Interviewer: The target is a DUF6894 domain-containing protein from Methylobacterium: MPRYHFHIIDGRTLLDPEGVELPDAAGARDEALRLVGEILRDPVQSVAFGSRWRLEATDSAGNLLLGLDLSLPVAAPAGG

The starting antibody Fv is: VH: QVQLQESGAELVRPGASVKLSCKASGYTATRAIFNWVKQRPGQGLEWIGNIRLLDDSTNYNQKFKDKATLTVDKSSNTAYIQLSSPTSEDSAVYYCTRQFVVSVYWGQGTTLTVSA VL: DIQLTQSPALMSASPGEKVTMTCSASSSVSMLYWYQQKPRSSPKPWIYLGSILASGVPARFSGSGSGTSYSLTISSMEAEDAATYYCQQLDSTPYTFGGGTKLELK

Modelled complex:
């Protein structure tokens, strides 16, 4: 199975050197979305990454397959 | 929150294999990593190795490669360390930690005493 | 293996004094963590990624540095800060610890 790496960029690059074996790029997309969800539920991560960060899924050669940009709102919600 | 509950204190004779456990509570990130750390009385911290919940992949400190075997049970979110042929040098507190991306949570530690 | 060297191994400070301790790495690291450990207790995460305070850590603590040189600073020593502080790198296995700095109240 191909190996994919999931790096986090928040002004610095937090590399995923180990990666994970997944069936294909669709599997890597699903893993990326699940990983983002798990990060967002962890209060330590939200303090560490601040209001803007990015997750990049790459293959073993470093080719970018998917980028997910996260922006957390800092303003009050719009009226309803 | 994530909490780690380690197994209770153990007193074993030399040569009797021992297995310590670390149960994580709550929803667990599938890419979480369990690390094991040794601390002898009055000494510093030594990293033993880790195991990834997702695929059981392991990394060992070469010092402990022939001493420790790490396993994980996904259904119970429990990590294990088995120490082979314990000696008095293995008497220590063993901590498990659960690491996910930048977060790290520590268990309370398990005291292992190997009788002389 | 990345070696972490903490200095000093032992220090003391009176209440109100500024405290600085260091962690030097044998090669560049970015995932540098600090832990506080008191007797008969597990280490507690104190500073993440060199500079980010863990929840509940008093604002008198700060972390700084990058690459091979990191510092933990207490702007004004308090009695409860007496503990042993360890650094750890999570850049590459084995995830080594420093030897610790024991901080005592003078």
């Amino acid at each position: 199975m191909p190996r994919y790496h999931f790096h986090i960029i928040d002004g610095r690059t937090l590399l995923d050197p180990e990666g994970v074996e997944l069936p294909d790029a669709a599997g890597a997309r699903d893993e990326a979305l699940r990983l983002v969800g798990e990060i967002l539920r962890d209060p330590v991560q939200s303090v560490a990454f601040g209001s803007r960060w990015r997750l990049e899924a790459t293959d073993s050669a470093g080719n970018l397959l998917l980028g997910l940009d996260l922006s957390l709102p800092v303003a009050a919600p719009a009226g309803g | 929150q994530v909490q780690l509950q380690e197994s209770g204190a153990e007193l074993v004779r030399p040569g009797a294999s021992v297995k310590l456990s670390c149960k994580a509570s709550g929803y667990t990130a599938t890419r979480a990593i369990f690390n094991w750390v040794k601390q002898r009385p009055g000494q510093g911290l030594e990293w033993i190795g880790n195991i990834r919940l997702l695929d059981d992949s392991t990394n060992y400190n070469q010092k402990f490669k022939d001493k420790a075997t790490l396993t994980v049970d996904k259904s119970s979110n429990t990590a294990y360390i088995q120490l082979s042929s314990p000696t008095s040098e293995d008497s220590a507190v063993y901590y498990c930690t659960r690491q996910f991306v930048v977060s790290v949570y520590w268990g309370q530690g398990t005291t292992l005493t190997v009788s002389a | 293996d990345i070696q972490l060297t903490q200095s000093p191994a032992l220090m003391s400070a009176s209440p109100g004094e500024k405290v600085t301790m260091t962690c030097s790495a044998s090669s560049s690291v970015s995932m540098l963590y600090w832990y506080q450990q008191k007797p008969r207790s597990s280490p507690k995460p104190w500073i993440y990624l060199g500079s980010i305070l863990a929840s509940g850590v008093p604002a008198r603590f700060s972390g700084s540095g990058s690459g091979t040189s990191y510092s933990l600073t207490i702007s004004s020593m308090e009695a409860e800060d007496a503990a042993t502080y360890y650094c750890q790198q999570l850049d590459s296995t084995p995830y080594t610890f420093g030897g610790g700095t024991k901080l005592e109240l003078k």

Where does it sit?

Designer: Heavy CDR-H3 lies against the target's helical residues L35, I39, Q45 and F49. CDR-H1 meets E31 and E38, CDR-H2 faces the loop around E18 and V20, and the light chain reaches R12 and A48. Numbering is sequential along each chain; antibody residues are marked heavy or light, and the rest are the target's. All structures and binding effects here come from computation, not measurement.

Interviewer: Would swapping the starting design for heavy R52H improve predicted binding?

Designer: Yes, an improvement. This CDR-H2 arginine hydrogen-bonds to the G19 backbone but sits near the positive R3. Histidine hydrogen-bonds to E18 instead, as does heavy N50, while heavy D55 gains a salt bridge with R3. Relieving the repulsion probably helps. This becomes the template.

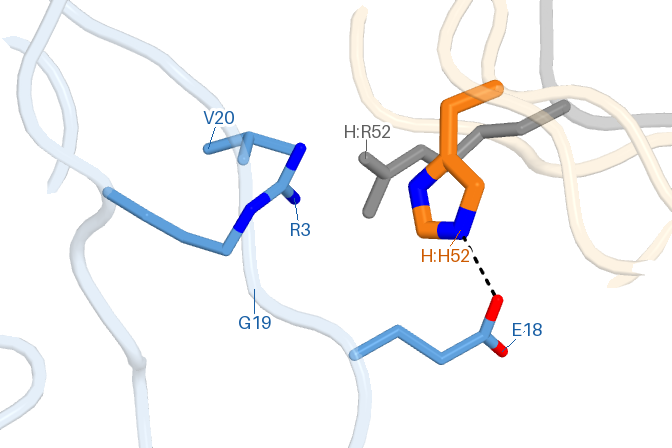
Heavy R52H near R3, E18, G19 and V20, with the old side chain gray, the new one orange and target residues blue. Each close-up shows one of several predicted models, with close polar atoms joined by dashes; only those that persist from model to model count as bonds in the text.

Interviewer: Good or bad for predicted binding: heavy A29Y?

Designer: Neither. The CDR-H1 alanine grazes E38; tyrosine rests against E38 and D42 and hydrogen-bonds to D42. The added contact brings no evident benefit, so the template stays.

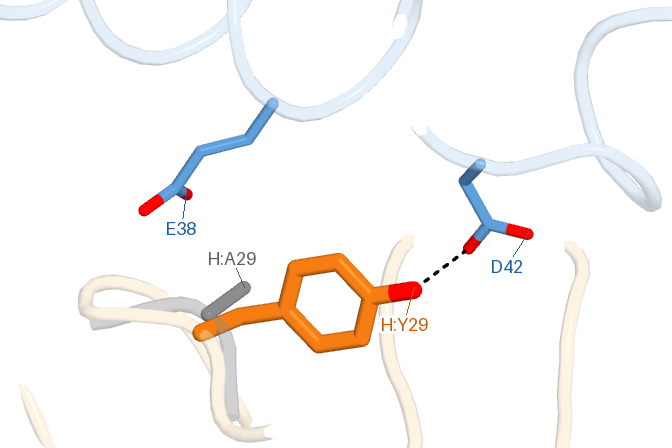
Heavy A29Y with the target's E38 and D42.

Interviewer: Assume heavy R31G is introduced. Is binding predicted to drop?

Designer: Yes. In CDR-H1, arginine forms a salt bridge with D16 and leans on L35. Glycine hardly reaches the helix, and the bridge from heavy D55 to R3 also goes. The position seems to need a side chain, and arginine stays.

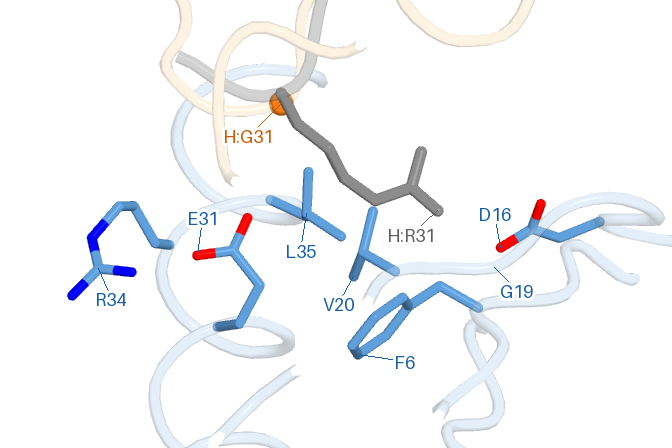
Heavy R31G with the target's D16, E31 and L35.

Interviewer: Does modelled binding rise after heavy S57G?

Designer: No, it stays flat. The CDR-H2 serine only brushes R3, and glycine makes no lasting contact, so there seems little to lose. The template is unchanged.

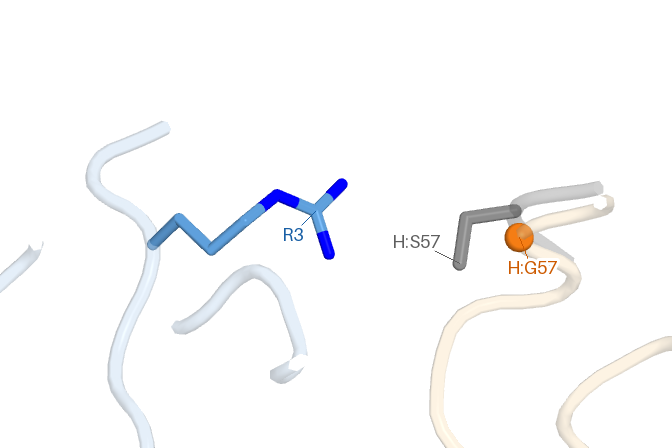
Heavy S57G with the target's R3.

Interviewer: Sort heavy D55N: predicted stronger, weaker or no change?

Designer: Much weaker. The CDR-H2 aspartate pairs with R3, rests on V20 and hydrogen-bonds to the E21 backbone. Asparagine, similar in size but neutral, loses that grip, and neighbouring contacts with E18 and V20 go too. The charge appears to anchor the loop despite the acidic E21 nearby, so aspartate stays.

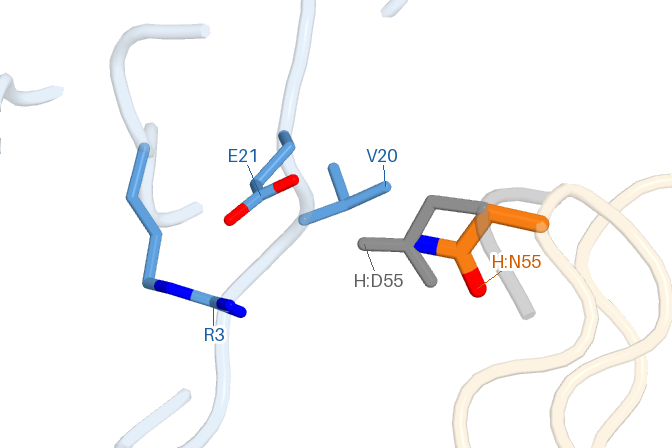
Heavy D55N with the target's R3, V20 and E21.

Interviewer: Would replacing the template with heavy N50T improve predicted binding?

Designer: No, a setback. The CDR-H2 asparagine hydrogen-bonds to E18, which the shorter threonine scarcely reaches. Heavy N59 also lets go of E18, and heavy D55 of R3, suggesting these polar contacts support one another. Asparagine stays.

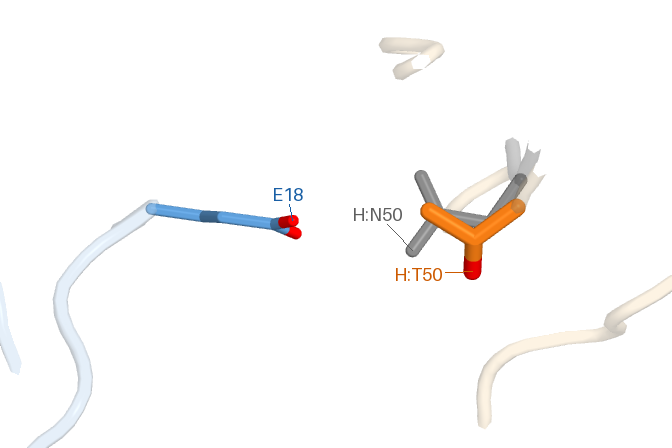
Heavy N50T with the target's E18.

Interviewer: Is heavy Y27W predicted to be good or bad?

Designer: Neither. Tryptophan trades this CDR-H1 tyrosine's hydrogen bond to R41 for packing against R41 and D42, apparently an even exchange. The template stands.

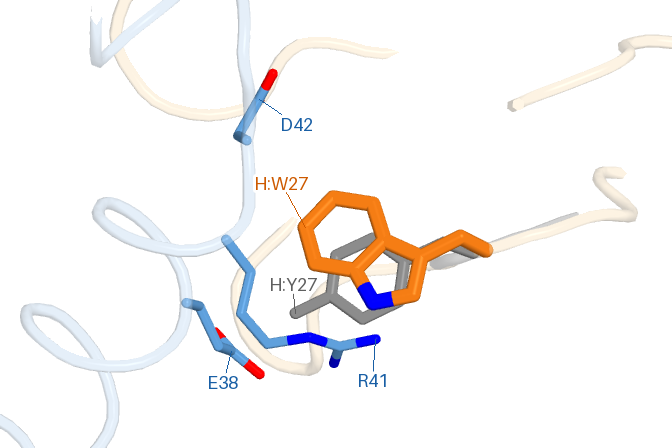
Heavy Y27W with the target's E38, R41 and D42.

Interviewer: Suppose it is heavy Y27N. Is binding expected to drop?

Designer: No, it's expected to stay level, although asparagine loses the R41 bond and finds no replacement. Both variants suggest this position contributes little, and tyrosine stays.

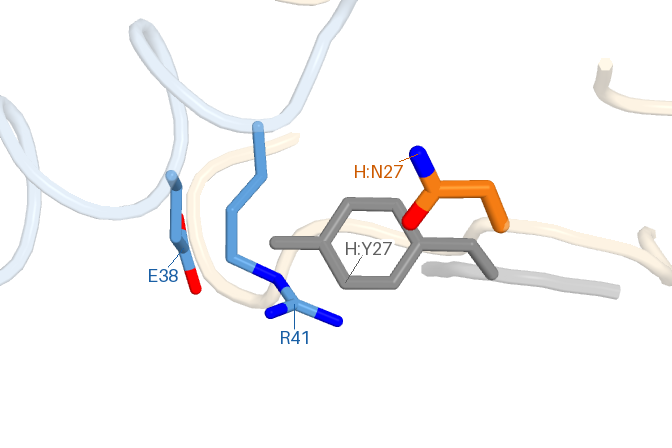
Heavy Y27N with the target's E38 and R41.

Interviewer: Does predicted binding rise after heavy V102Y?

Designer: No, it falls. The CDR-H3 valine fits against Q45 and F49. Tyrosine keeps the backbone bond to Q45 and reaches D10, L14 and A48, but heavy T30 loses its backbone bond to E38, and heavy N50 and H52 their bonds to E18. The bulky ring may shift the whole antibody, so valine stays.

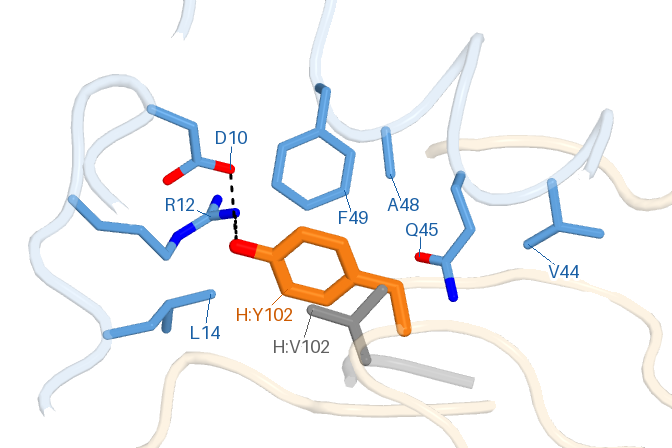
Heavy V102Y with the target's D10, L14, Q45, A48 and F49.

Interviewer: Where does the prediction put light S30I: stronger, weaker or unchanged?

Designer: Unchanged. The CDR-L1 serine skims T13 and L14. Isoleucine settles against R12 and L14, but light L49 loses its packing on those same residues, so the contact seems merely to change hands. The template stays.

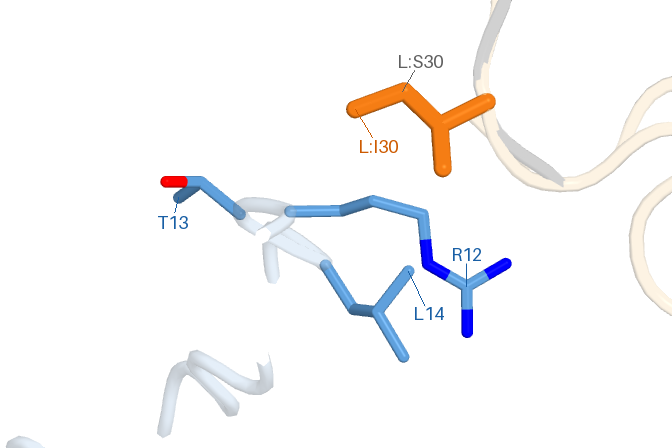
Light S30I with the target's R12, T13 and L14.

Interviewer: Would moving to heavy R31H improve predicted binding?

Designer: Yes, an improvement. Histidine gives up the D16 salt bridge but keeps L35, adds F6 and hydrogen-bonds to E31. Meanwhile heavy H52 moves from E18 to V20. A polar ring seems to suit this partly hydrophobic spot, offering packing that glycine cannot. This is the new template.

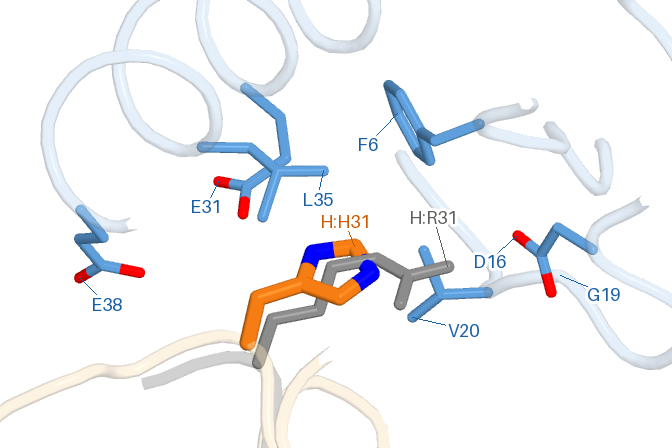
Heavy R31H with the target's F6, D16, E31 and L35.

Interviewer: Good or bad in the model: light L49D?

Designer: Very bad. The CDR-L2 leucine lies against R12 and L14, with a backbone hydrogen bond to R12. Aspartate exchanges all that for a salt bridge with R12, and contacts with E18 and D42 slip elsewhere. An ion pair is probably poor payment for the lost hydrophobic packing. Leucine stays.

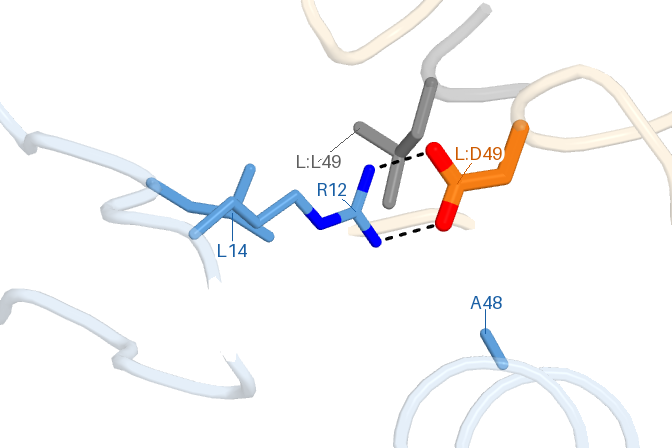
Light L49D with the target's R12, L14 and A48.

Interviewer: Assume heavy N59I is introduced. Is binding predicted to drop?

Designer: No, it holds level. Isoleucine keeps this CDR-H2 asparagine's packing on E18 without the hydrogen bond, and light M31 picks up L14. That bond looks dispensable, and the template is unchanged.

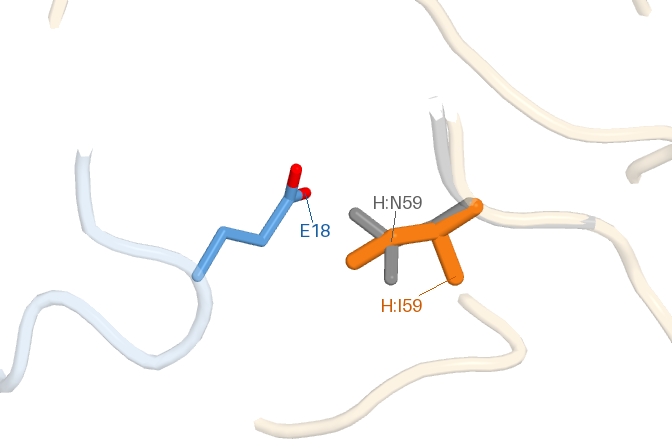
Heavy N59I with the target's E18.

Interviewer: Does computed binding rise after heavy T30F?

Designer: No, it falls sharply. The CDR-H1 threonine hydrogen-bonds to E38 through both backbone and side chain. Phenylalanine keeps the backbone bond and lies against R34 and E38. Losing the hydroxyl beside a charged residue may hurt, though the contacts don't fully explain so large a fall. Threonine stays.

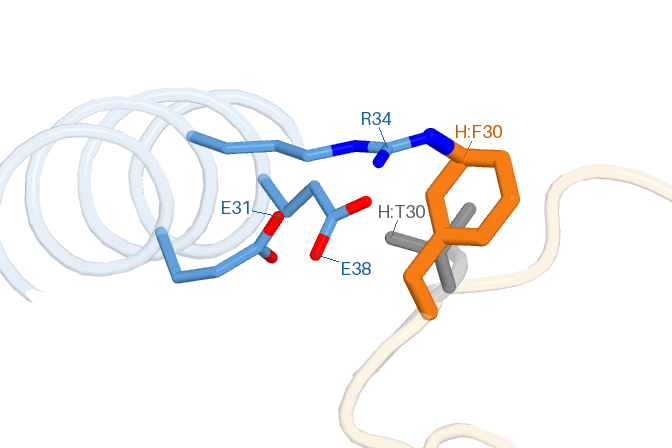
Heavy T30F with the target's E31, R34 and E38.

Interviewer: Sort heavy N59S: predicted stronger, weaker or no change?

Designer: No change. Serine keeps the hydrogen bond to E18 and gives up the packing, the reverse of isoleucine. Neither contact seems essential alone, and the template stands.

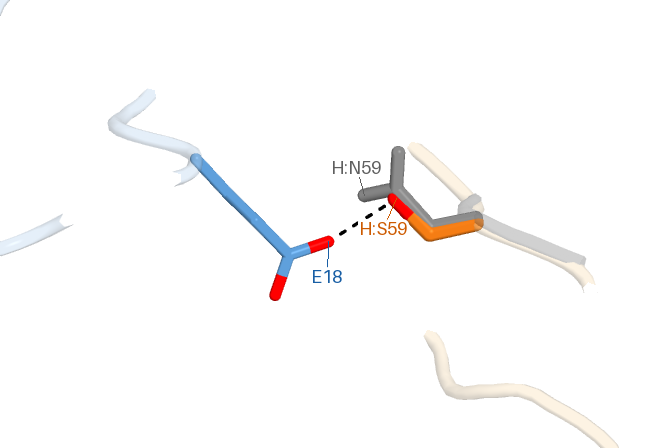
Heavy N59S with the target's E18.

Interviewer: Would swapping the template for light Y95K improve predicted binding?

Designer: Yes, an improvement. The CDR-L3 tyrosine rests on P17 and E18 and hydrogen-bonds to E18. Lysine forms a salt bridge with E18 instead. Heavy N59 loses its bond there, but heavy I33 closes on E18 and light M31 on L14. A positive partner probably suits a glutamate so surrounded by antibody. This becomes the template.

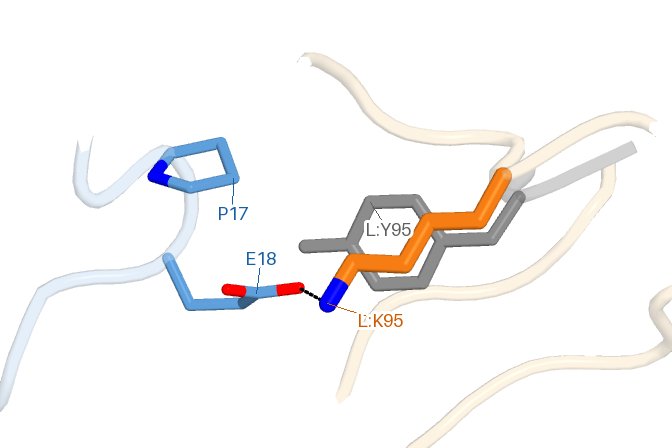
Light Y95K with the target's P17 and E18.

Interviewer: Good or bad for predicted binding: heavy N59F?

Designer: Neither. The asparagine now hardly meets E18. Phenylalanine restores packing there without evident gain, which fits a tolerant position. The template stays.

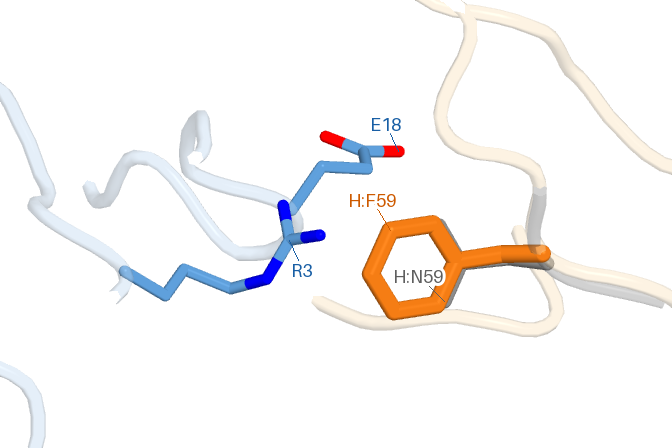
Heavy N59F with the target's R3 and E18.

Interviewer: With light D91H, is binding expected to drop?

Designer: No, it's expected to stay level. The CDR-L3 aspartate just grazes P17, and histidine leans on L15. That contact appears to add little, so it isn't carried forward.

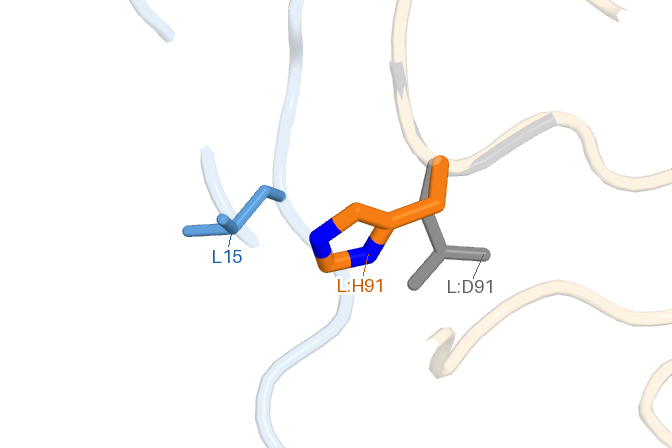
Light D91H with the target's L15.

Interviewer: Which design is best overall?

Designer: The one with heavy R52H + heavy R31H + light Y95K, predicted to bind far better than the start, with a confidently modelled interface: VH: QVQLQESGAELVRPGASVKLSCKASGYTATHAIFNWVKQRPGQGLEWIGNIHLLDDSTNYNQKFKDKATLTVDKSSNTAYIQLSSPTSEDSAVYYCTRQFVVSVYWGQGTTLTVSA VL: DIQLTQSPALMSASPGEKVTMTCSASSSVSMLYWYQQKPRSSPKPWIYLGSILASGVPARFSGSGSGTSYSLTISSMEAEDAATYYCQQLDSTPKTFGGGTKLELK

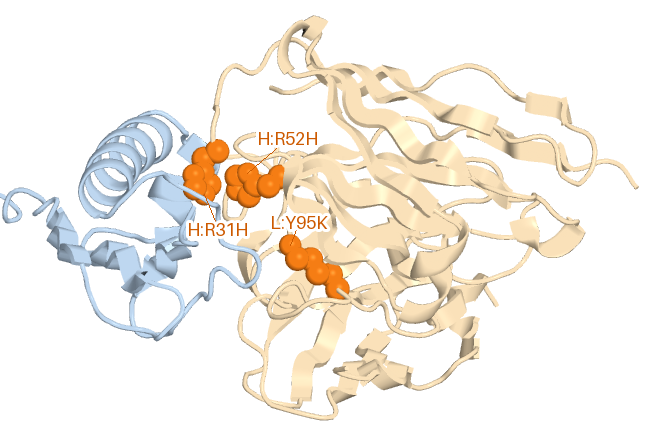
The final complex, with the target pale blue, the antibody pale orange and side chains that differ from the start as orange spheres.

Interviewer: What does this target want from a binder?

Designer: The predictions favor complementary charges at its loops: aspartate at heavy 55 for R3, and lysine at light 95 for E18, supported by asparagine at heavy 50. Near R3, histidine suits heavy 52 better than arginine. Along the helix, they favor threonine at heavy 30 for E38 and histidine at heavy 31 for F6, E31 and L35.

Hydrophobic packing comes from heavy F100, V101 and V102 against L35, I39 and F49, though only heavy 102 is varied here, and from light L49 against R12 and L14. Heavy 27, 29, 57 and 59 and light 30 and 91 tolerate the mutations tried without gaining.

The predictions argue against large aromatics at heavy 30 or 102, glycine at heavy 31, threonine at heavy 50, removing the charge at heavy 55, and aspartate at light 49.